The target is a ParB N-terminal domain-containing protein from Acidimicrobiia: MSREDPYSVDAAKQAEADGHLGEWVTSFLSSPGSDNEALAAQLAFAGASFVGPVRLALDDLHPLAGPADHDFEIPVPAREWDDEVDAMDESLARGWEPPPLLVSYREGHYVLEDGNHRHDALRRAGATHTWAIVAFWDEAARADFSARPEQGEPSPPH

The starting design is a 70-residue minibinder: SISEGELKLDVFRKFRKLLSKFKDDEKKKEALKEFAEFAEEVFEKFKNEEEIRKRVDEKLDELREKYLKR

Here is the predicted structure of the unmutated complex.
Amino acid sequence: MSREDPYSVDAAKQAEADGHLGEWVTSFLSSPGSDNEALAAQLAFAGASFVGPVRLALDDLHPLAGPADHDFEIPVPAREWDDEVDAMDESLARGWEPPPLLVSYREGHYVLEDGNHRHDALRRAGATHTWAIVAFWDEAARADFSARPEQGEPSPPH
Amino acid sequence: SISEGELKLDVFRKFRKLLSKFKDDEKKKEALKEFAEFAEEVFEKFKNEEEIRKRVDEKLDELREKYLKR
Repeated sequence: MSREDPYSVDAAKQAEADGHLGEWVTSFLSSPGSDNEALAAQLAFAGASFVGPVRLALDDLHPLAGPADHDFEIPVPAREWDDEVDAMDESLARGWEPPPLLVSYREGHYVLEDGNHRHDALRRAGATHTWAIVAFWDEAARADFSARPEQGEPSPPH
Repeated sequence: SISEGELKLDVFRKFRKLLSKFKDDEKKKEALKEFAEFAEEVFEKFKNEEEIRKRVDEKLDELREKYLKR
């Protein structure tokens, strides 16, 4: 549909097909829409590899960041959190297509590395699944993921 | 038995947690640059997990004092 958005799901699929998914991820994390340069530096430092986008269940993802009145590794003041999520929910209601989430995988677990606000907004909007890119910190994690049965669908659901 | 990749992950997550306490975007950028350069040097120079963690903890204390305390 829209192919002009450089950070759409379709753009990510194209980057993966062209062999440039890692460059796409770094560009997105440095962009105003993500503003997560610390994560981009971490991924580059670790030499991370990527697959996706794939469809993942929101309930399988473990957020790193969240409102400070809960126990998250990266707490954010609850009012600030809710303001950001509310703005995203308004955008979703207007038909905004969010960029894929970025998760990391190890030993059967997904950690939500980027898109913690989008995850909460999607959940509040009633979504059960979304597009995600899966990052691997080492080859052992990637091999483990590849040995699993197919998890998501590369095409949109009906 | 922790892999080098797992150690890098742990180290940067500790840094990201510290960075989340910063209020000033310019200080965040300065700290990120300092830590990224430090991390490259320490992982190049050392292979022992205990030694790397000790040096990382010292660096994080330095950054905390420089940018969060006075």

The site centers on a target helix that includes Glu37, Ala38, Gln42 and Phe45, with Leu64, Glu113 and Trp137 nearby. The binder's first helix sets Leu9 against Trp137 and Phe12 against the target helix, while its Arg13 and Arg16 form salt bridges with Glu113. Its second helix contributes Leu32, Ala39, Glu40 and Phe43.

Nothing here is measured: every structure and every effect is a prediction. Each trial mutates the incumbent, the best design so far, and is compared with it.

According to the prediction, trial 1, G5R with L32F, makes the binder worse at holding the target. The binder's Gly5 skims the target's Trp137, and its Leu32 rests on Glu37 and Ala38. Both replacements are larger and may crowd the interface, but the variant cannot be placed reliably. The starting design stays.

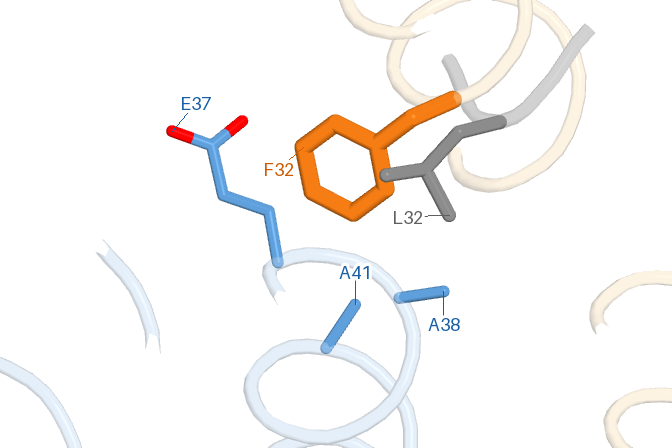
L32F near the target's Glu37, Ala38 and Ala41, with the old side chain gray, the new one orange and target residues blue. Dashes in these pictures mark polar contacts in a single prediction; the text follows the consensus of the predictions, so the two can differ.

Following E6Q and E40K in trial 2, predicted affinity is maintained. The binder's Glu6 forms a salt bridge with the target's Arg106 but also lies near the like-charged Glu107. Neutral Gln6 hydrogen-bonds to Arg106, perhaps trading some attraction for less repulsion. Lys40 only grazes the target's Phe45, where Glu40 packs against it. Neither mutation is kept.

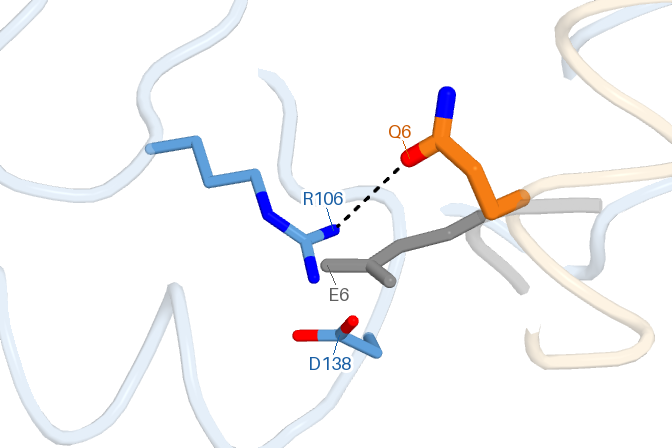
E6Q with the target's Arg106 and Asp138.

Should the binder carry E6T and L19W, as in trial 3, its affinity is expected to rise. Thr6 replaces the salt bridge to the target's Arg106 with a hydrogen bond, much as glutamine does. Further along the binder's first helix, Leu19 hardly reaches the target's Ala38, whereas Trp19 lies across both Glu37 and Ala38. The broad ring plausibly buries more surface, though this trial cannot divide the credit. Both mutations enter the incumbent.

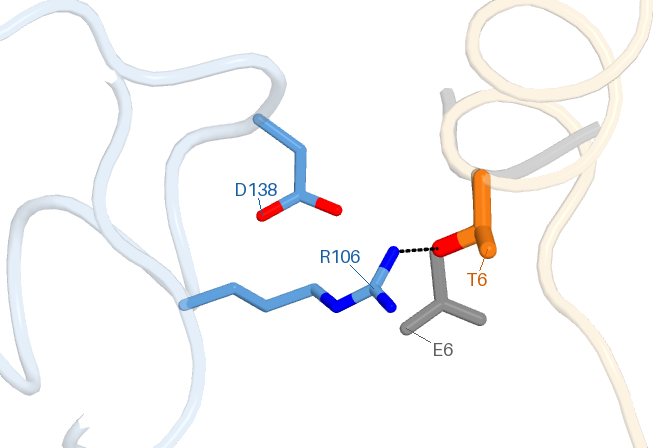
E6T with the target's Arg106 and Asp138.

Trial 4 combines K8R and R16L, which are predicted to weaken the binder's hold. Arg8 keeps lysine's contact with the target's Phe45, adds a hydrogen bond to its backbone and reaches Ala46. Leu16, however, gives up arginine's salt bridge to the target's Glu113 and its hydrogen bonds to Gln42 and the Glu113 backbone. A backbone hydrogen bond from the binder's Leu9 to Gln42 also disappears. These polar losses probably outweigh the gains, and the pair is dropped.

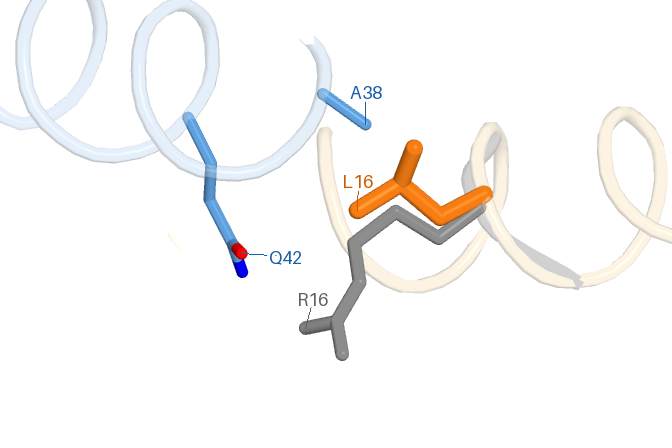
R16L with the target's Ala38 and Gln42, the old binder overlaid on the new pose.

With E40S in trial 5, computed affinity stays about level. The short serine, on the binder's second helix, loses most of glutamate's contact with the target's Phe45, suggesting that this contact contributes little. The incumbent is unchanged.

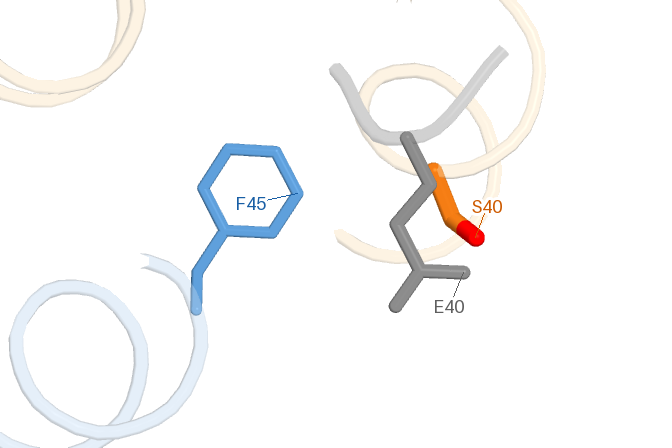
E40S beside the target's Phe45.

If the binder takes F12N and L32Y, in trial 6, its predicted affinity falls sharply. Its Phe12 normally covers the target's Ala41, Gln42 and Phe45, a patch that small, polar asparagine seems ill suited to bury. Tyrosine meanwhile adds bulk where Leu32 meets the target helix. No dependable binding mode emerges, and both mutations are discarded.

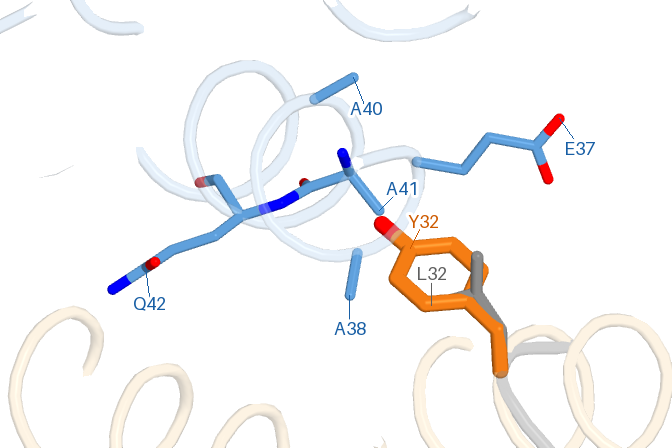
L32Y near the target's Glu37, Ala38 and Ala41, the variant overlaid on the earlier design's pose.

In trial 7, the prediction is that L9T with L32Y leaves the binder far worse at holding the target. Threonine is shorter than leucine and less favorable in a helix, so it may lose the contact with the target's Trp137. The complex is again uncertain, and the shared L32Y could explain both setbacks. The incumbent stands.

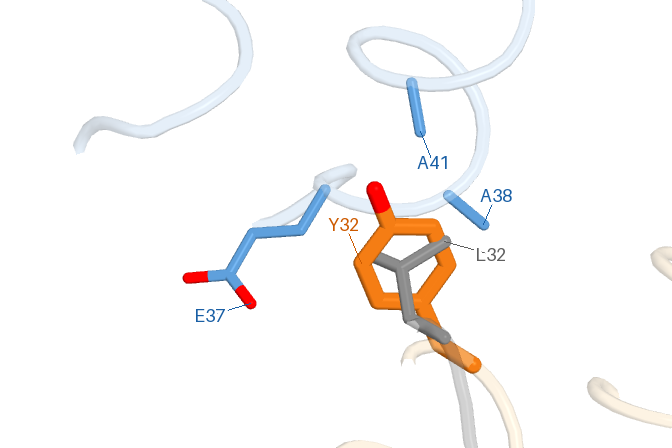
L32Y beside the target's Glu37, Ala38 and Ala41.

After R13F in trial 8, predicted affinity increases greatly. The binder's Arg13 is paired with the target's Glu113, whereas Phe13 settles against Leu64, Glu73 and Ile74. The binder's Lys17 also gains a salt bridge to Glu73. Burying a ring against nonpolar side chains appears to be worth more than the lost charge pair, perhaps because the binder's Arg16 already engages Glu113. R13F is carried forward.

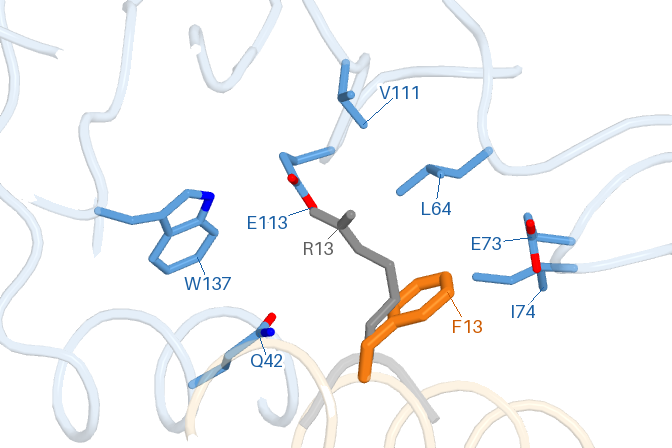
R13F among the target's Leu64, Glu73, Ile74 and Glu113.

Should the binder carry K17M and F43L, as in trial 9, its affinity is predicted to drop steeply. Uncharged Met17 cannot keep the salt bridge to the target's Glu73. Leu43 still meets the target's Phe45, but without an aromatic ring, and the binder's Ala39 loses its contact there. Either mutation could be responsible, and a new contact from the binder's Phe15 to Ala38 does not compensate. Both are set aside.

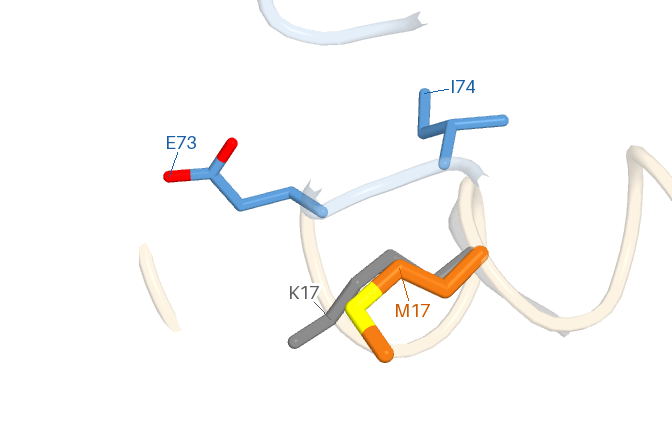
K17M with the target's Glu73 and Ile74.

According to the prediction, trial 10, F15M with L32F, greatly loosens the binder's grip. Phe15 only brushes the target's Ala38, and Met15 makes no consistent contact. Phe32 sits on the target's Ala38 and Ala41, where leucine sits on Glu37 and Ala38. These modest shifts do not explain so large a loss. The incumbent remains.

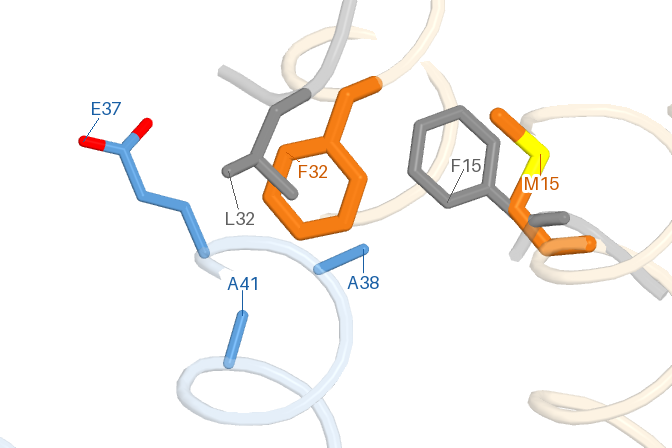
L32F and F15M near the target's Glu37, Ala38 and Ala41.

Following F13Y in trial 11, modelled affinity is roughly maintained. Tyr13 exchanges phenylalanine's contacts with the target's Leu64, Glu73 and Ile74 for packing and a hydrogen bond with Glu113. The binder's Lys17 loses its salt bridge, and its Arg16 packs less against Gln42. The new interactions seem to offset these losses, so either ring can serve. Phe13 stays.

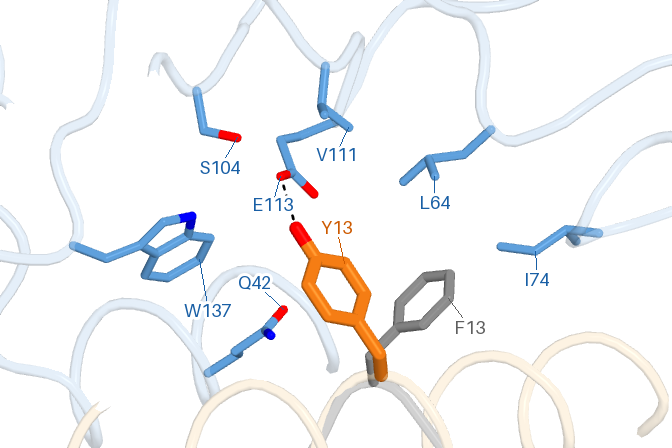
F13Y among the target's Leu64, Ile74 and Glu113.

With R16K and F43Y in trial 12, the binder's affinity is expected to fall a long way. Lysine keeps the charge but lacks the flat guanidinium group that helps Arg16 engage the target's Gln42 and Glu113 together. Tyr43 adds a hydroxyl to a ring that lies against the target's Phe45. The variant has no trustworthy pose to show which matters, and it is dropped.

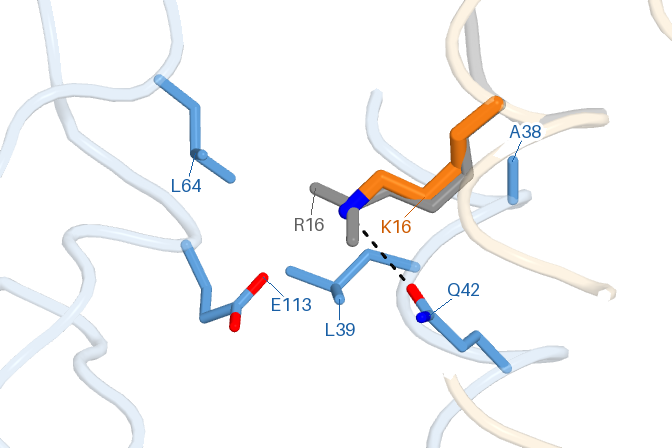
R16K with the target's Ala38, Leu39, Gln42 and Glu113.

Trial 13, R16M with L32I, is predicted to make the binder much worse at holding the target. Methionine could mimic the nonpolar stem of Arg16, which lies along the target's Ala38 and Leu39, but not its charged tip. Isoleucine branches closer to the backbone than Leu32 and may fit differently. The binding mode is unresolved, and neither mutation is retained.

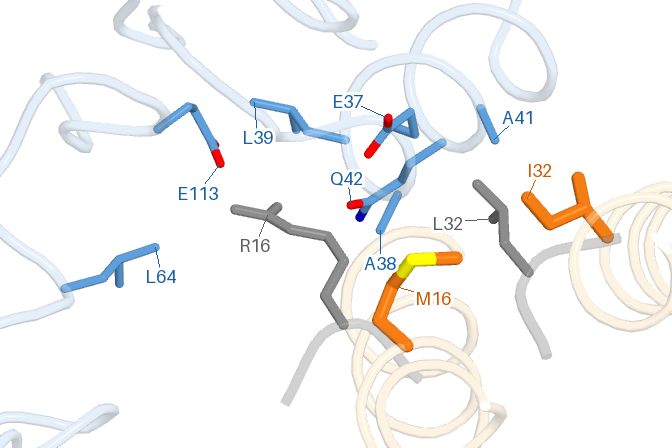
R16M and L32I near the target's Glu37, Ala38, Gln42 and Glu113.

After W19L in trial 14, predicted affinity decreases. The binder's Trp19 by now spans the target's Asn36, Glu37 and Ala38, while leucine only grazes Ala38. A salt bridge from the binder's Lys28 to Asp35 also goes, and added contacts from its Lys8 and Leu9 do not make up the difference. This lone reversal supports tryptophan's part in the gain of trial 3, and Trp19 stays.

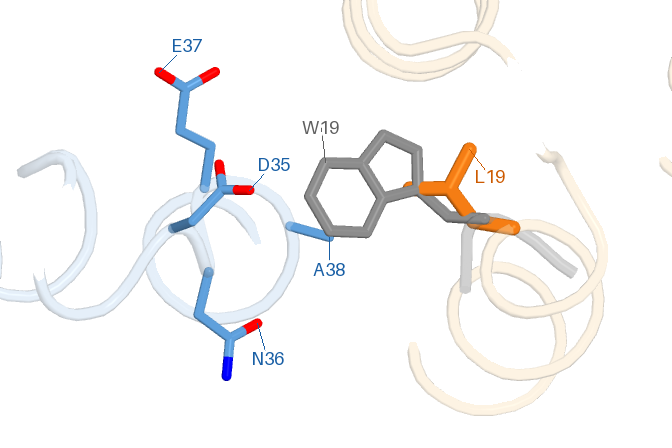
W19L beside the target's Asp35, Asn36, Glu37 and Ala38.

Should the binder carry R16H and S20E, as in trial 15, its computed affinity falls heavily. Histidine is shorter than arginine and mostly uncharged, making it an unlikely partner for the target's Glu113. Glu20 adds negative charge where serine skims the target's Ile74, next to the acidic Glu73. Both explanations are tentative, since the variant cannot be docked with confidence. The incumbent is kept.

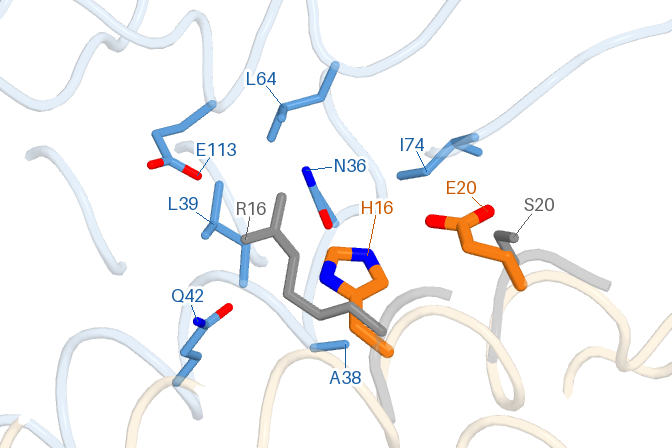
R16H and S20E near the target's Gln42, Ile74 and Glu113.

In trial 16, the prediction has W19I weakening the binder's hold. Like leucine, isoleucine scarcely reaches the target's Ala38, and the binder's Lys28 again loses Asp35. Hydrophobicity alone seems insufficient here, with tryptophan's breadth the likelier asset. The mutation is not adopted.

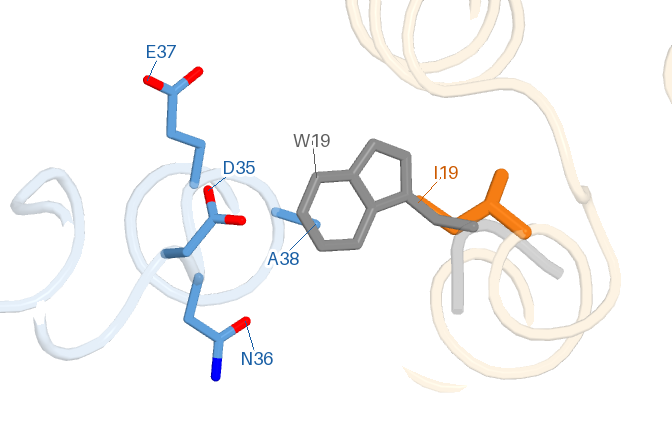
W19I beside the target's Asp35, Asn36, Glu37 and Ala38.

Following R16K and L32A in trial 17, predicted affinity decreases sharply. Lysine again stands in for the arginine that links the target's Gln42 and Glu113, while alanine removes most of the side chain covering Glu37 and Ala38. No convincing complex results, so the two effects cannot be separated. The incumbent carries on.

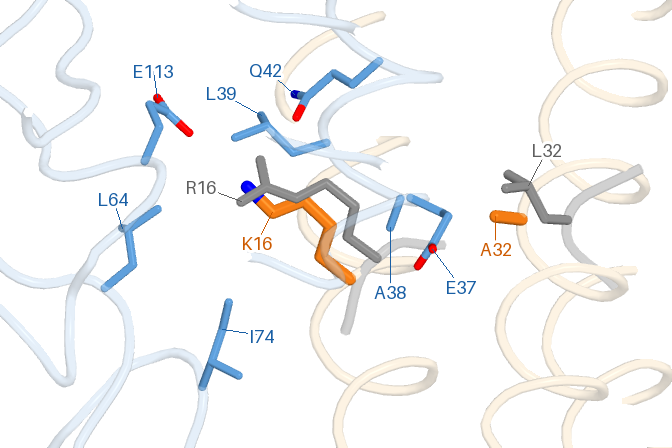
R16K and L32A near the target's Glu37, Ala38, Gln42 and Glu113.

If the binder takes F12M, in trial 18, its affinity is expected to hold steady. Met12 covers the same target residues as phenylalanine, Ala41, Gln42 and Phe45, and the binder's Phe15 moves against Ala38. The position appears to need nonpolar bulk rather than a ring as such. Phe12 is retained.

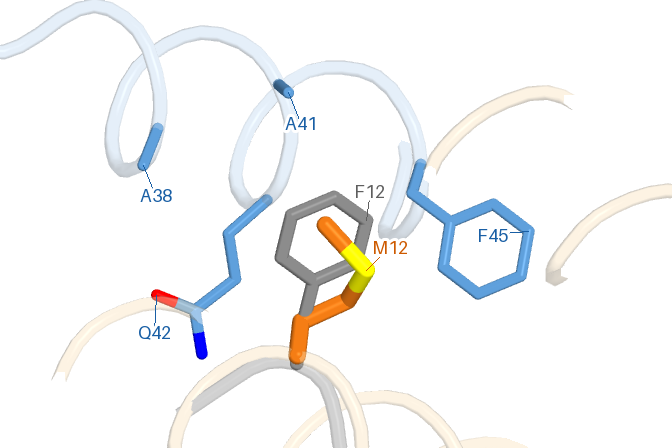
F12M with the target's Ala41, Gln42 and Phe45.

According to the prediction, trial 19, G5P with L9M, makes the binder better at holding the target. Pro5 leans on the target's Trp137, which glycine does not steadily touch, and proline is often tolerated near the start of a helix. Flexible Met9 keeps leucine's contact with Trp137 and the backbone hydrogen bond to Gln42, while extending to Leu43 and Ala46. The binder's Lys8 gains a hydrogen bond to the Phe45 backbone, though its Lys28 loses Asp35. Fuller packing probably explains the gain, and both mutations are kept, their separate shares unknown.

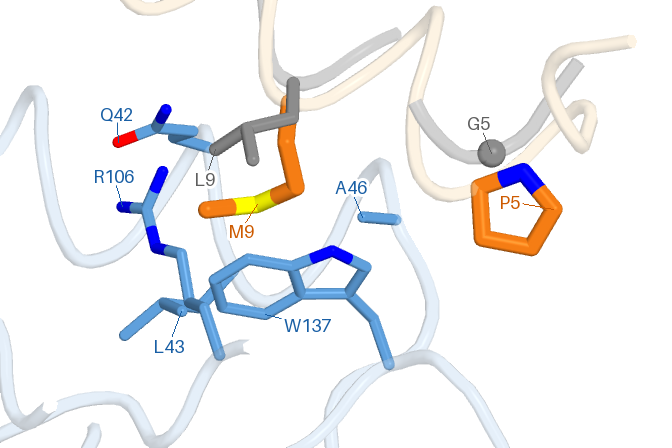
L9M and G5P with the target's Gln42, Leu43, Ala46 and Trp137.

This design, carrying G5P, E6T, L9M, R13F and L19W, is the best overall, with a confidently modelled interface and a predicted affinity far above that of the start: SISEPTLKMDVFFKFRKLWSKFKDDEKKKEALKEFAEFAEEVFEKFKNEEEIRKRVDEKLDELREKYLKR

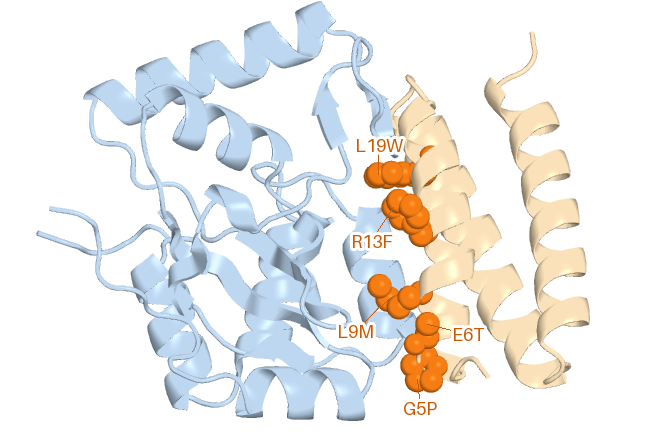
The final complex, with the target pale blue, the binder pale orange and side chains that differ from the start as orange spheres.

For this target, the predictions favor broad nonpolar coverage from the binder's first helix. The clearest gain comes from an aromatic ring at position 13, with phenylalanine meeting the target's Leu64 and Ile74 and tyrosine doing about as well. Position 19 prefers tryptophan to leucine or isoleucine, although its final contact is mainly with Ala38. Position 12 accepts phenylalanine or methionine against Phe45, and Pro5 with Met9 is favored around Trp137. Position 40 tolerates change, and position 6 seems not to need its charge.

The predictions also favor keeping the binder's Arg16 between the target's Gln42 and Glu113, and its Leu32 over Glu37 and Ala38. Every variant replacing either fares worse, though always alongside a second mutation. On similarly paired evidence, it is safer to keep the binder's Lys17 facing Glu73 and its Phe43 against Phe45, and to avoid small polar side chains at positions 9 and 12.